# Fitting a minibinder to a Bacillus kinase domain

The binder covers a mostly helical surface of its target, a protein kinase domain-containing protein from the Bacillus cereus group. Aromatic and aliphatic side chains share this surface with charged ones.

Target sequence: VYTEREVLKILYEILEIVSVFHNKGIIHRDLRIPNILMKENQISIIDFGLAKLKGEGDERATAYEGEQALMREVHFRSDFYALGHFSLFLLYAGYESNEKHEKHEKPWYDELTLENYNREMLMRMLQIKTPYYENVQDLKKDIAFALERMEVPCFKSF

Starting binder, 63 residues: MRRYVPIILPADQEEVPVRYEGREVTAHVRDGRPGATINGRPARFFSRPFPALQVWLHHVYLD

Modelled complex:
């Protein structure tokens, strides 16, 4: 079970790795659970079988639907979209529902209790709210700021 | 505080069984409808789809 702070730390570490291939113009396009290995306090990203270079075309672009269209876009933000969902997955690992079980109908931002700054950041990663994150540096900057805020609560003052 | 078995179910699988404390705990999705069993009997659960990640997350409760 991961706290909100722990999820942000994991995300930051993943983005350190992502920056390596994004700086080379490579977009992974398949960042899902089996491809993000978390072993012995180390994170690895594998399976670049669907990766493309920035500026590269994709003949199948119009065939993708819904969430897969956002996952497969040949743009750095598709990797942030995937990592937004990965972060939600980690946040849900400890979620306890109060109700009888059915198909879930609430959006995550109403169902999970999150710091406002973190909820907004996830909304931008998931392309629910503009401006979208378009580069790894801007995203890492916001995560670092969020982690700093969570170490020293704002209400701790005079 | 509530005891549960977390099960990740790939979107291309109808069910995933897990052995836990001598029990067979199964997460399933049939016709888009999630469910769970313990030793073949219906169990209480929480489930959420993650279509972008191609999985469902199930928490199968042991109470």
């Amino acid at each position: 079970v991961y706290t909100e702070r722990e999820v942000l730390k994991i995300l930051y570490e993943i983005l350190e790795i992502v920056s390596v291939f994004h700086n080379k113009g490579i977009i992974h396009r398949d960042l899902r659970i089996p491809n993000i290995l978390m072993k012995e306090n180390q994170i690895s990203i594998i399976d670049f079988g669907l990766a493309k270079l920035k500026g590269e075309g994709d003949e199948r672009a119009t065939a993708y639907e819904g969430e897969q269209a956002l996952m497969r876009e040949v743009h750095f933000r598709s990797d942030f979209y995937a990592l937004g969902h990965f972060s939600l997955f980690l946040l849900y690992a400890g979620y306890e529902s109060n109700e009888k079980h059915e198909k879930h109908e609430k959006p995550w931002y109403d169902e999970l209790t999150l710091e406002n700054y973190n909820r907004e950041m996830l909304m931008r990663m998931l392309q629910i709210k503009t401006p979208y994150y378009e580069n790894v540096q801007d995203l890492k900057k916001d995560i670092a700021f969020a982690l700093e805020r969570m170490e020293v609560p704002c209400f701790k003052s005079f | 505080m509530r005891r549960y078995v977390p099960i990740i179910l790939p979107a291309d699988q109808e069910e995933v069984p897990v052995r836990y404390e001598g029990r067979e705990v199964t997460a399933h999705v049939r016709d888009g409808r999630p469910g769970a069993t313990i030793n073949g009997r219906p169990a209480r659960f929480f489930s959420r789809p993650f279509p972008a990640l191609q999985v469902w997350l199930h928490h199968v409760y042991l109470d």

At the start, the binder's fifth and sixth strands lie against target F89 and Y92, while the loop joining them reaches target I33, M71 and H85. Its first strand meets target F89 and A93.

None of these binders was made or assayed; all structures and outcomes are computed.

## Trial 1

What does R2Q+Q54H do to the starting design?

Result: Predicted affinity falls sharply. Binder position 2 grazes target E96 and S97 with either side chain, while H54 gives up glutamine's faint contacts with target R32, Q68 and R72. Such small changes do not explain the loss. The starting design remains the current lead.

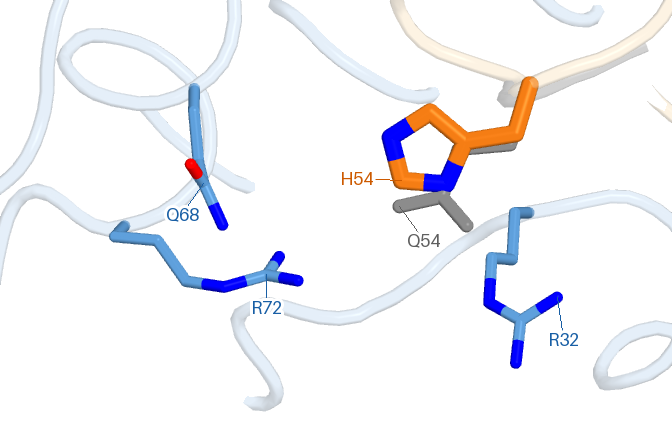
Q54H beside target R32, Q68 and R72, with the old side chain gray, the new one orange and target residues blue. Here and below, any dashes link polar atoms that lie close in one sampled model; the text goes by what most predictions agree on, which may be fewer bonds.

## Trial 2

How does the binder's connecting loop respond to P51N+A52T?

Result: The pair is predicted to impair binding and is dropped. T52 keeps alanine's contacts with target M71 and H85, reaches target Y81 and hydrogen-bonds to target E67. N51 loses proline's light touch on target Q68. Losing proline's rigidity or adding a branched side chain may cost more than the new bonds return.

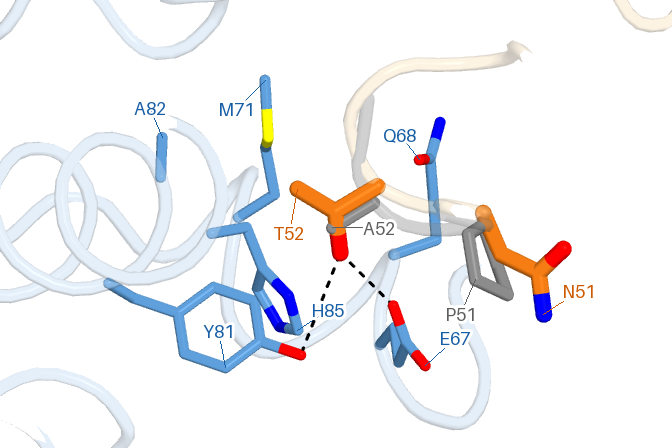
P51N+A52T with target E67, M71, Y81 and H85.

## Trial 3

What follows from Y4R+L62I, in the first strand and the tail?

Result: This variant is predicted to bind more tightly and becomes the current lead. Like tyrosine, R4 hydrogen-bonds to the backbone of target A93, and its positive charge adds a salt bridge to target E96. Binder H59 loses its bond to the backbone of target Y95. Position 62 has no lasting contact either way, so the salt bridge is a plausible cause, though neither mutation is tried alone.

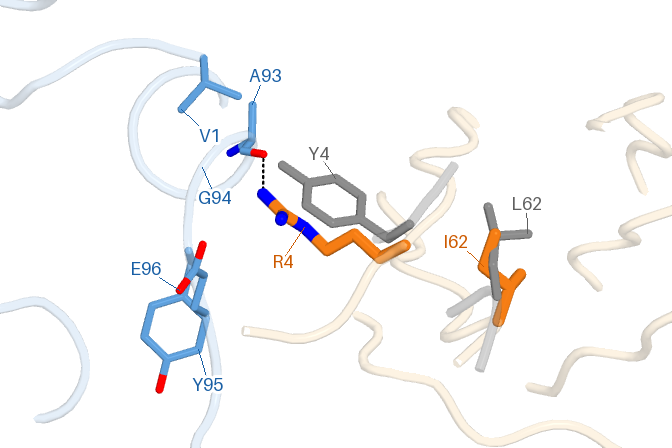
Y4R+L62I, shown with target A93, G94, Y95 and E96.

## Trial 4

How do the larger loop side chains of A52E+L53F fare?

Result: They are strongly disfavored by the calculation. E52 hydrogen-bonds to target Y81 and H85, but leaves target M71 and brings its negative charge near target E67. F53 reaches target F86, while both it and binder V55 lose target F89. Charge repulsion and poorer hydrophobic packing could both contribute.

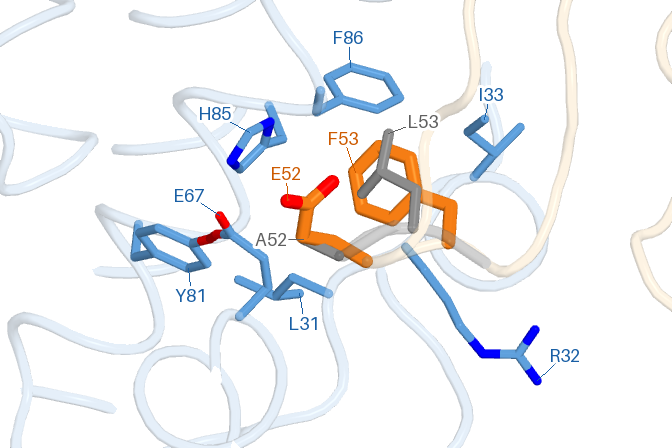
A52E+L53F among target I33, E67, Y81, H85 and F86.

## Trial 5

What happens when R44D+A52P reverses one loop's charge and puts proline in another?

Result: The predicted effect is negative, so the current lead stands. Where R44 only skims target K100 and H101, D44 forms a salt bridge with that lysine. P52 adds target E67 and Y81 to alanine's contacts. These gains leave the decline unexplained, although proline may constrain the loop unfavorably.

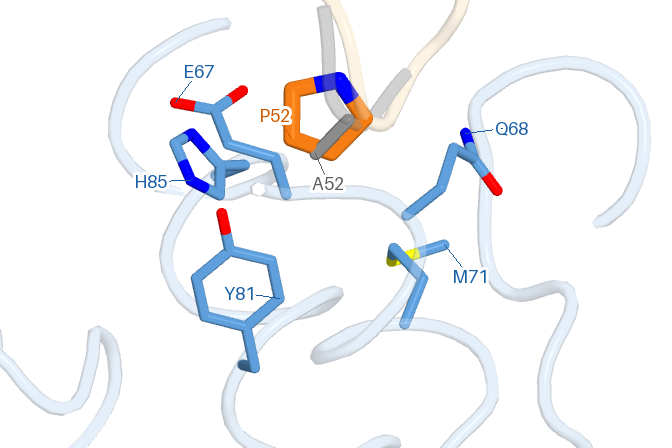
A52P near target E67, M71, Y81 and H85.

## Trial 6

What if that proline comes with a sixth-strand mutation, in A52P+V55Y?

Result: The variant is predicted to bind far more weakly, and it cannot be placed reliably on the target. In the current lead, V55 sits against target I33 and F89. Tyrosine may be too bulky there, but its effect cannot be separated from proline's.

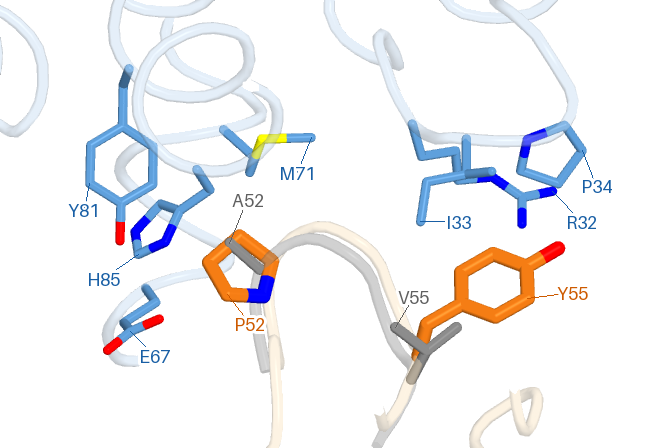
A52P+V55Y with target R32, I33, M71 and H85.

## Trial 7

How does replacing two arginines, through R2Y+R48E, affect the design?

Result: Predicted affinity drops steeply, and no dependable binding arrangement emerges. In the current lead, R2 hydrogen-bonds to the backbone of target S97 and R48 rests on target Y92. Shorter, negatively charged glutamate may be a poor substitute against that ring, though either mutation could be responsible.

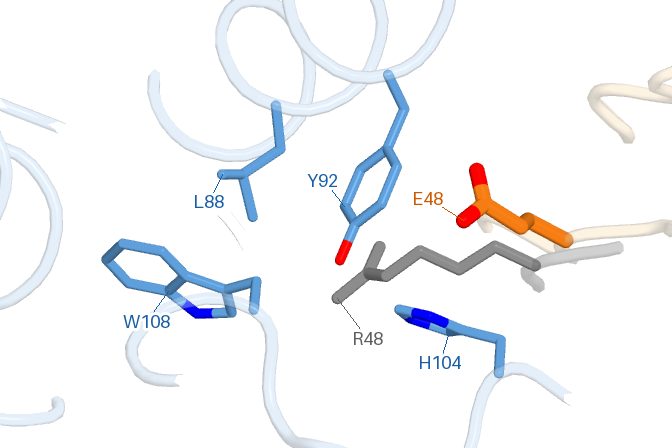
R48E with target L88, Y92, H104 and W108.

## Trial 8

What comes of I8T+R44D, which pairs a smaller first-strand residue with a charge reversal?

Result: Predicted affinity rises, and both mutations join the current lead. T8 preserves isoleucine's contact with target F89. D44 loses arginine's slight contacts with target K100 and H101, and this time forms no salt bridge. The contacts offer no clear reason for the gain.

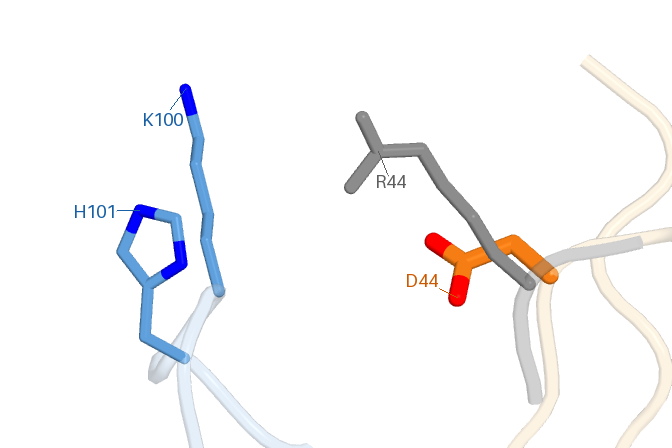
R44D with target K100 and H101.

## Trial 9

What is the effect of P49N+Q54E, on either side of the connecting loop?

Result: The pair is predicted to impair binding severely, leaving the binder's position uncertain. Beforehand, P49 makes no persistent contact and Q54 only brushes target R32, Q68 and R72. An effect on the binder's own shape is possible, but the contacts do not settle it.

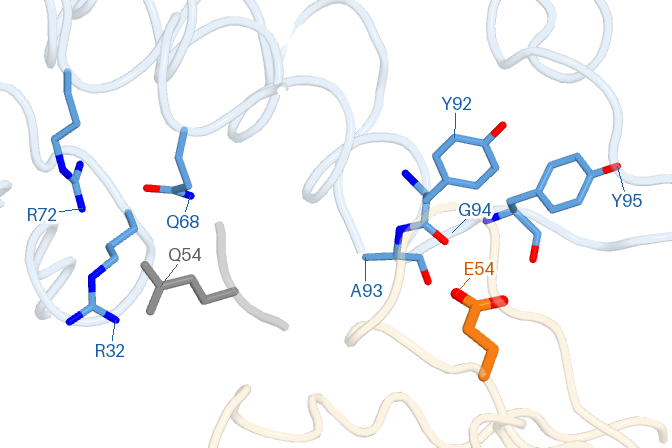
Q54E overlaid on the earlier design's pose, with target residues including R32, Q68 and R72.

## Trial 10

How do the fifth and sixth strands take the more polar side chains of F50Y+L57Q?

Result: The predicted effect is strongly negative. F50 and L57 both cover target F89 and Y92, with F50 also reaching target L88; neither replacement holds a stable contact. Binder R4, A52 and L53 lose interactions too. Burying polar groups is costly, which probably makes this pair a poor match for the hydrophobic patch.

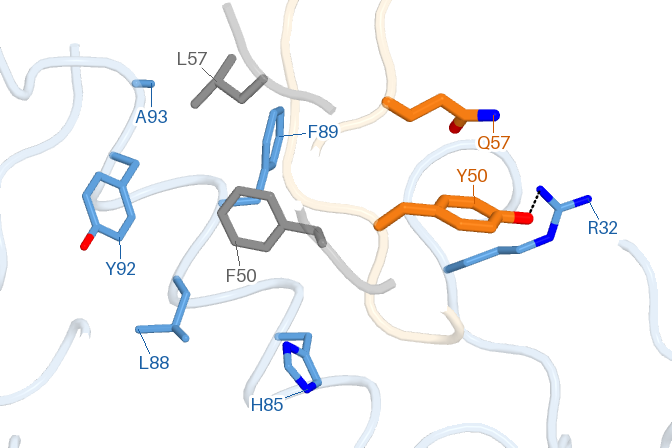
F50Y+L57Q with target L88, F89 and Y92.

## Trial 11

What do the two hydroxyl groups introduced by F46Y+A52T do?

Result: The calculation heavily disfavors them. Y46 retains target Y92 and Y95 and hydrogen-bonds to target E111, while T52 adds a side-chain bond to target E67. Binder R48 also gains a salt bridge with target E111. The new contacts do not account for the loss; they may fail to repay the cost of stripping water from polar groups.

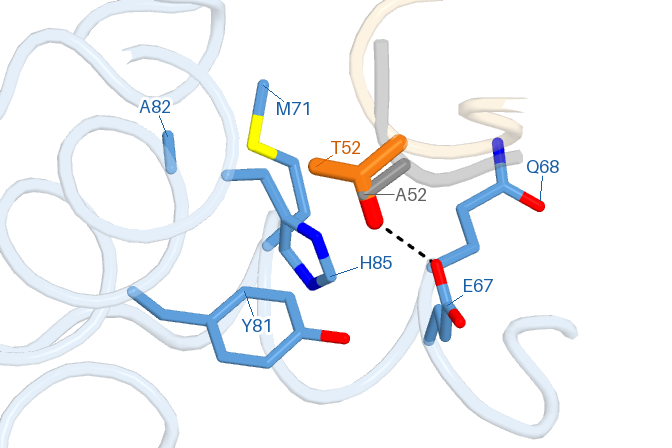
A52T beside target E67, M71, Y81 and H85.

## Trial 12

Where does L53A+H58Y take the design?

Result: It is predicted to bind much more weakly, with no trustworthy placement. L53 normally nestles among target R32, I33, H85, F86 and F89, whereas H58 has no regular target partner. Alanine probably leaves that pocket underfilled, although H58Y may contribute.

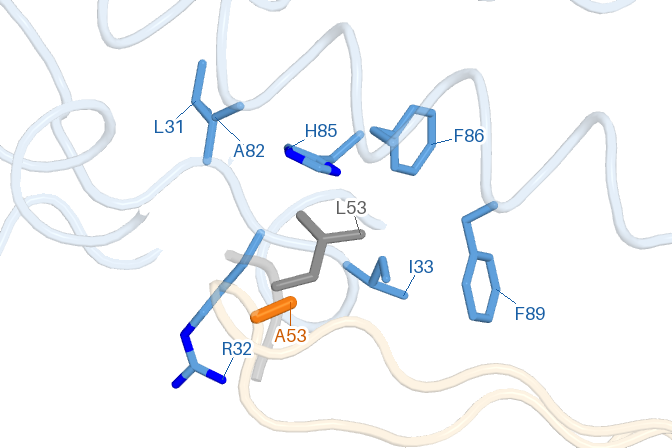
L53A among target R32, I33, H85, F86 and F89.

## Trial 13

What happens when R48F+H59F puts phenylalanine on both the fifth and sixth strands?

Result: Predicted affinity falls a long way, and the modelled complex is unreliable. R48 had leaned on target Y92, while H59 had touched target A93 and hydrogen-bonded to the backbone of target Y92. Phenylalanine's side chain cannot make that bond, which may be part of the cost.

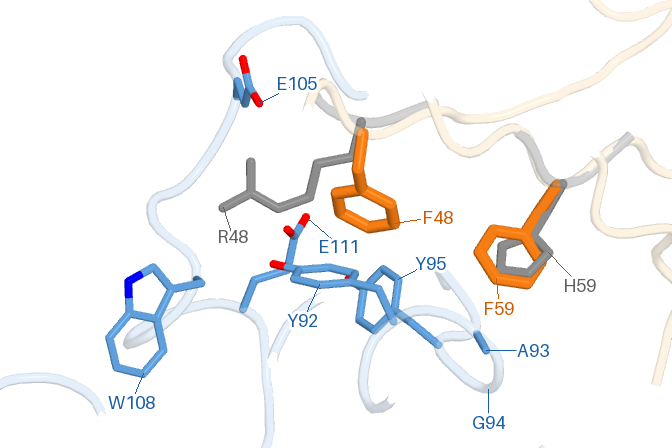
R48F+H59F overlaid on the earlier design's pose, with target Y92, A93, Y95 and W108.

## Trial 14

How does L53H+Q54N compare with the current lead?

Result: It is predicted to impair binding greatly. H53 hydrogen-bonds to the target backbone at I33, A82 and F86 but loses leucine's contact with target F89. Binder V55 parts from target I33, and N54 lacks glutamine's faint contacts. Polar bonds seem a poor trade for nonpolar fit here, though Q54N could also matter.

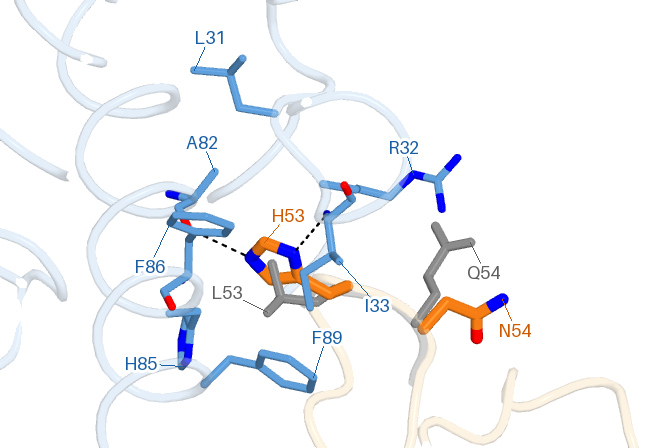
L53H+Q54N with target I33, A82, F86 and F89.

## Trial 15

What does R4E+L53F do, combining a charge reversal with an aromatic loop residue?

Result: The predicted effect is large and negative. E4 loses arginine's salt bridge to target E96 and its bonds to the backbone of target A93 and G94. As in trial 4, F53 and binder V55 both lose target F89, suggesting that the ring disturbs how the loop sits.

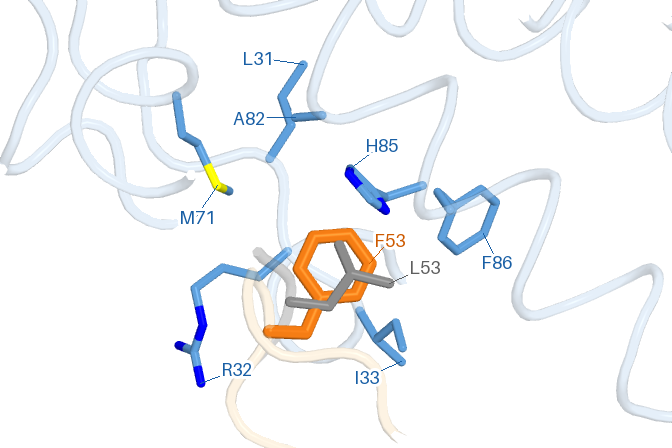
L53F among target R32, I33, M71, H85 and F86.

## Trial 16

How does the binder respond to V16K+W56Y, in its second and sixth strands?

Result: The variant is strongly disfavored by the calculation, which finds no convincing way to seat it. Neither V16 nor W56 consistently touches the target, so contacts give no explanation. These hydrophobic residues may support the binder's fold.

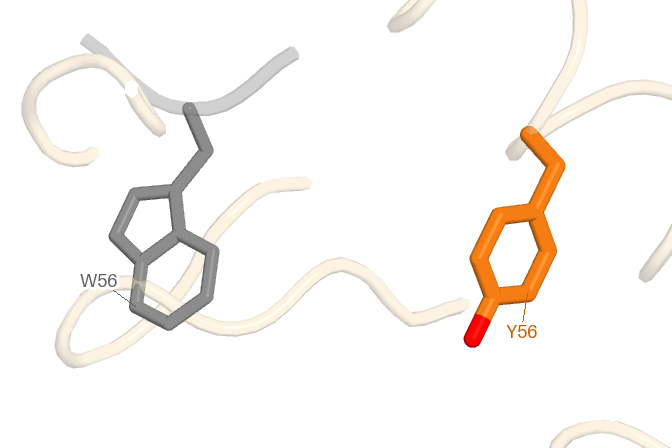
W56Y overlaid on the earlier design's pose, with no target residue near enough to draw.

## What this target wants from a binder

The best design overall comes from trial 8. It carries Y4R+I8T+R44D+L62I and is predicted to bind more tightly than the start, with a confidently modelled interface.

Final sequence: MRRRVPITLPADQEEVPVRYEGREVTAHVRDGRPGATINGRPADFFSRPFPALQVWLHHVYID

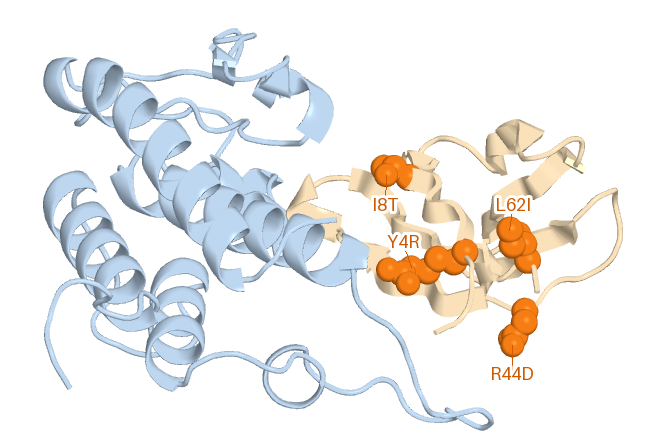
The final complex, with the target pale blue, the binder pale orange and side chains that differ from the start as orange spheres.

Because mutations come in pairs, preferences at single positions are inferences. The predictions favor a nonpolar center: binder F46, F50, V55 and L57 across target I33, L88, F89, Y92 and Y95. In the connecting loop, they favor small A52 against target M71 and H85, and leucine at binder position 53 over alanine, histidine or phenylalanine.

Around that center, they favor positive R4 beside target E96, R48 along target Y92, and H59 bonding to the target backbone. Threonine suffices at binder position 8 to touch target F89.

The predictions argue against adding polar groups to the center, enlarging binder positions 52, 53 or 55, or placing acids near target E67 or E96, even when new hydrogen bonds appear. They also favor keeping binder R2, V16, P49, Q54 and W56, which touch the target little or not at all, yet are replaced only in variants predicted to bind far more weakly.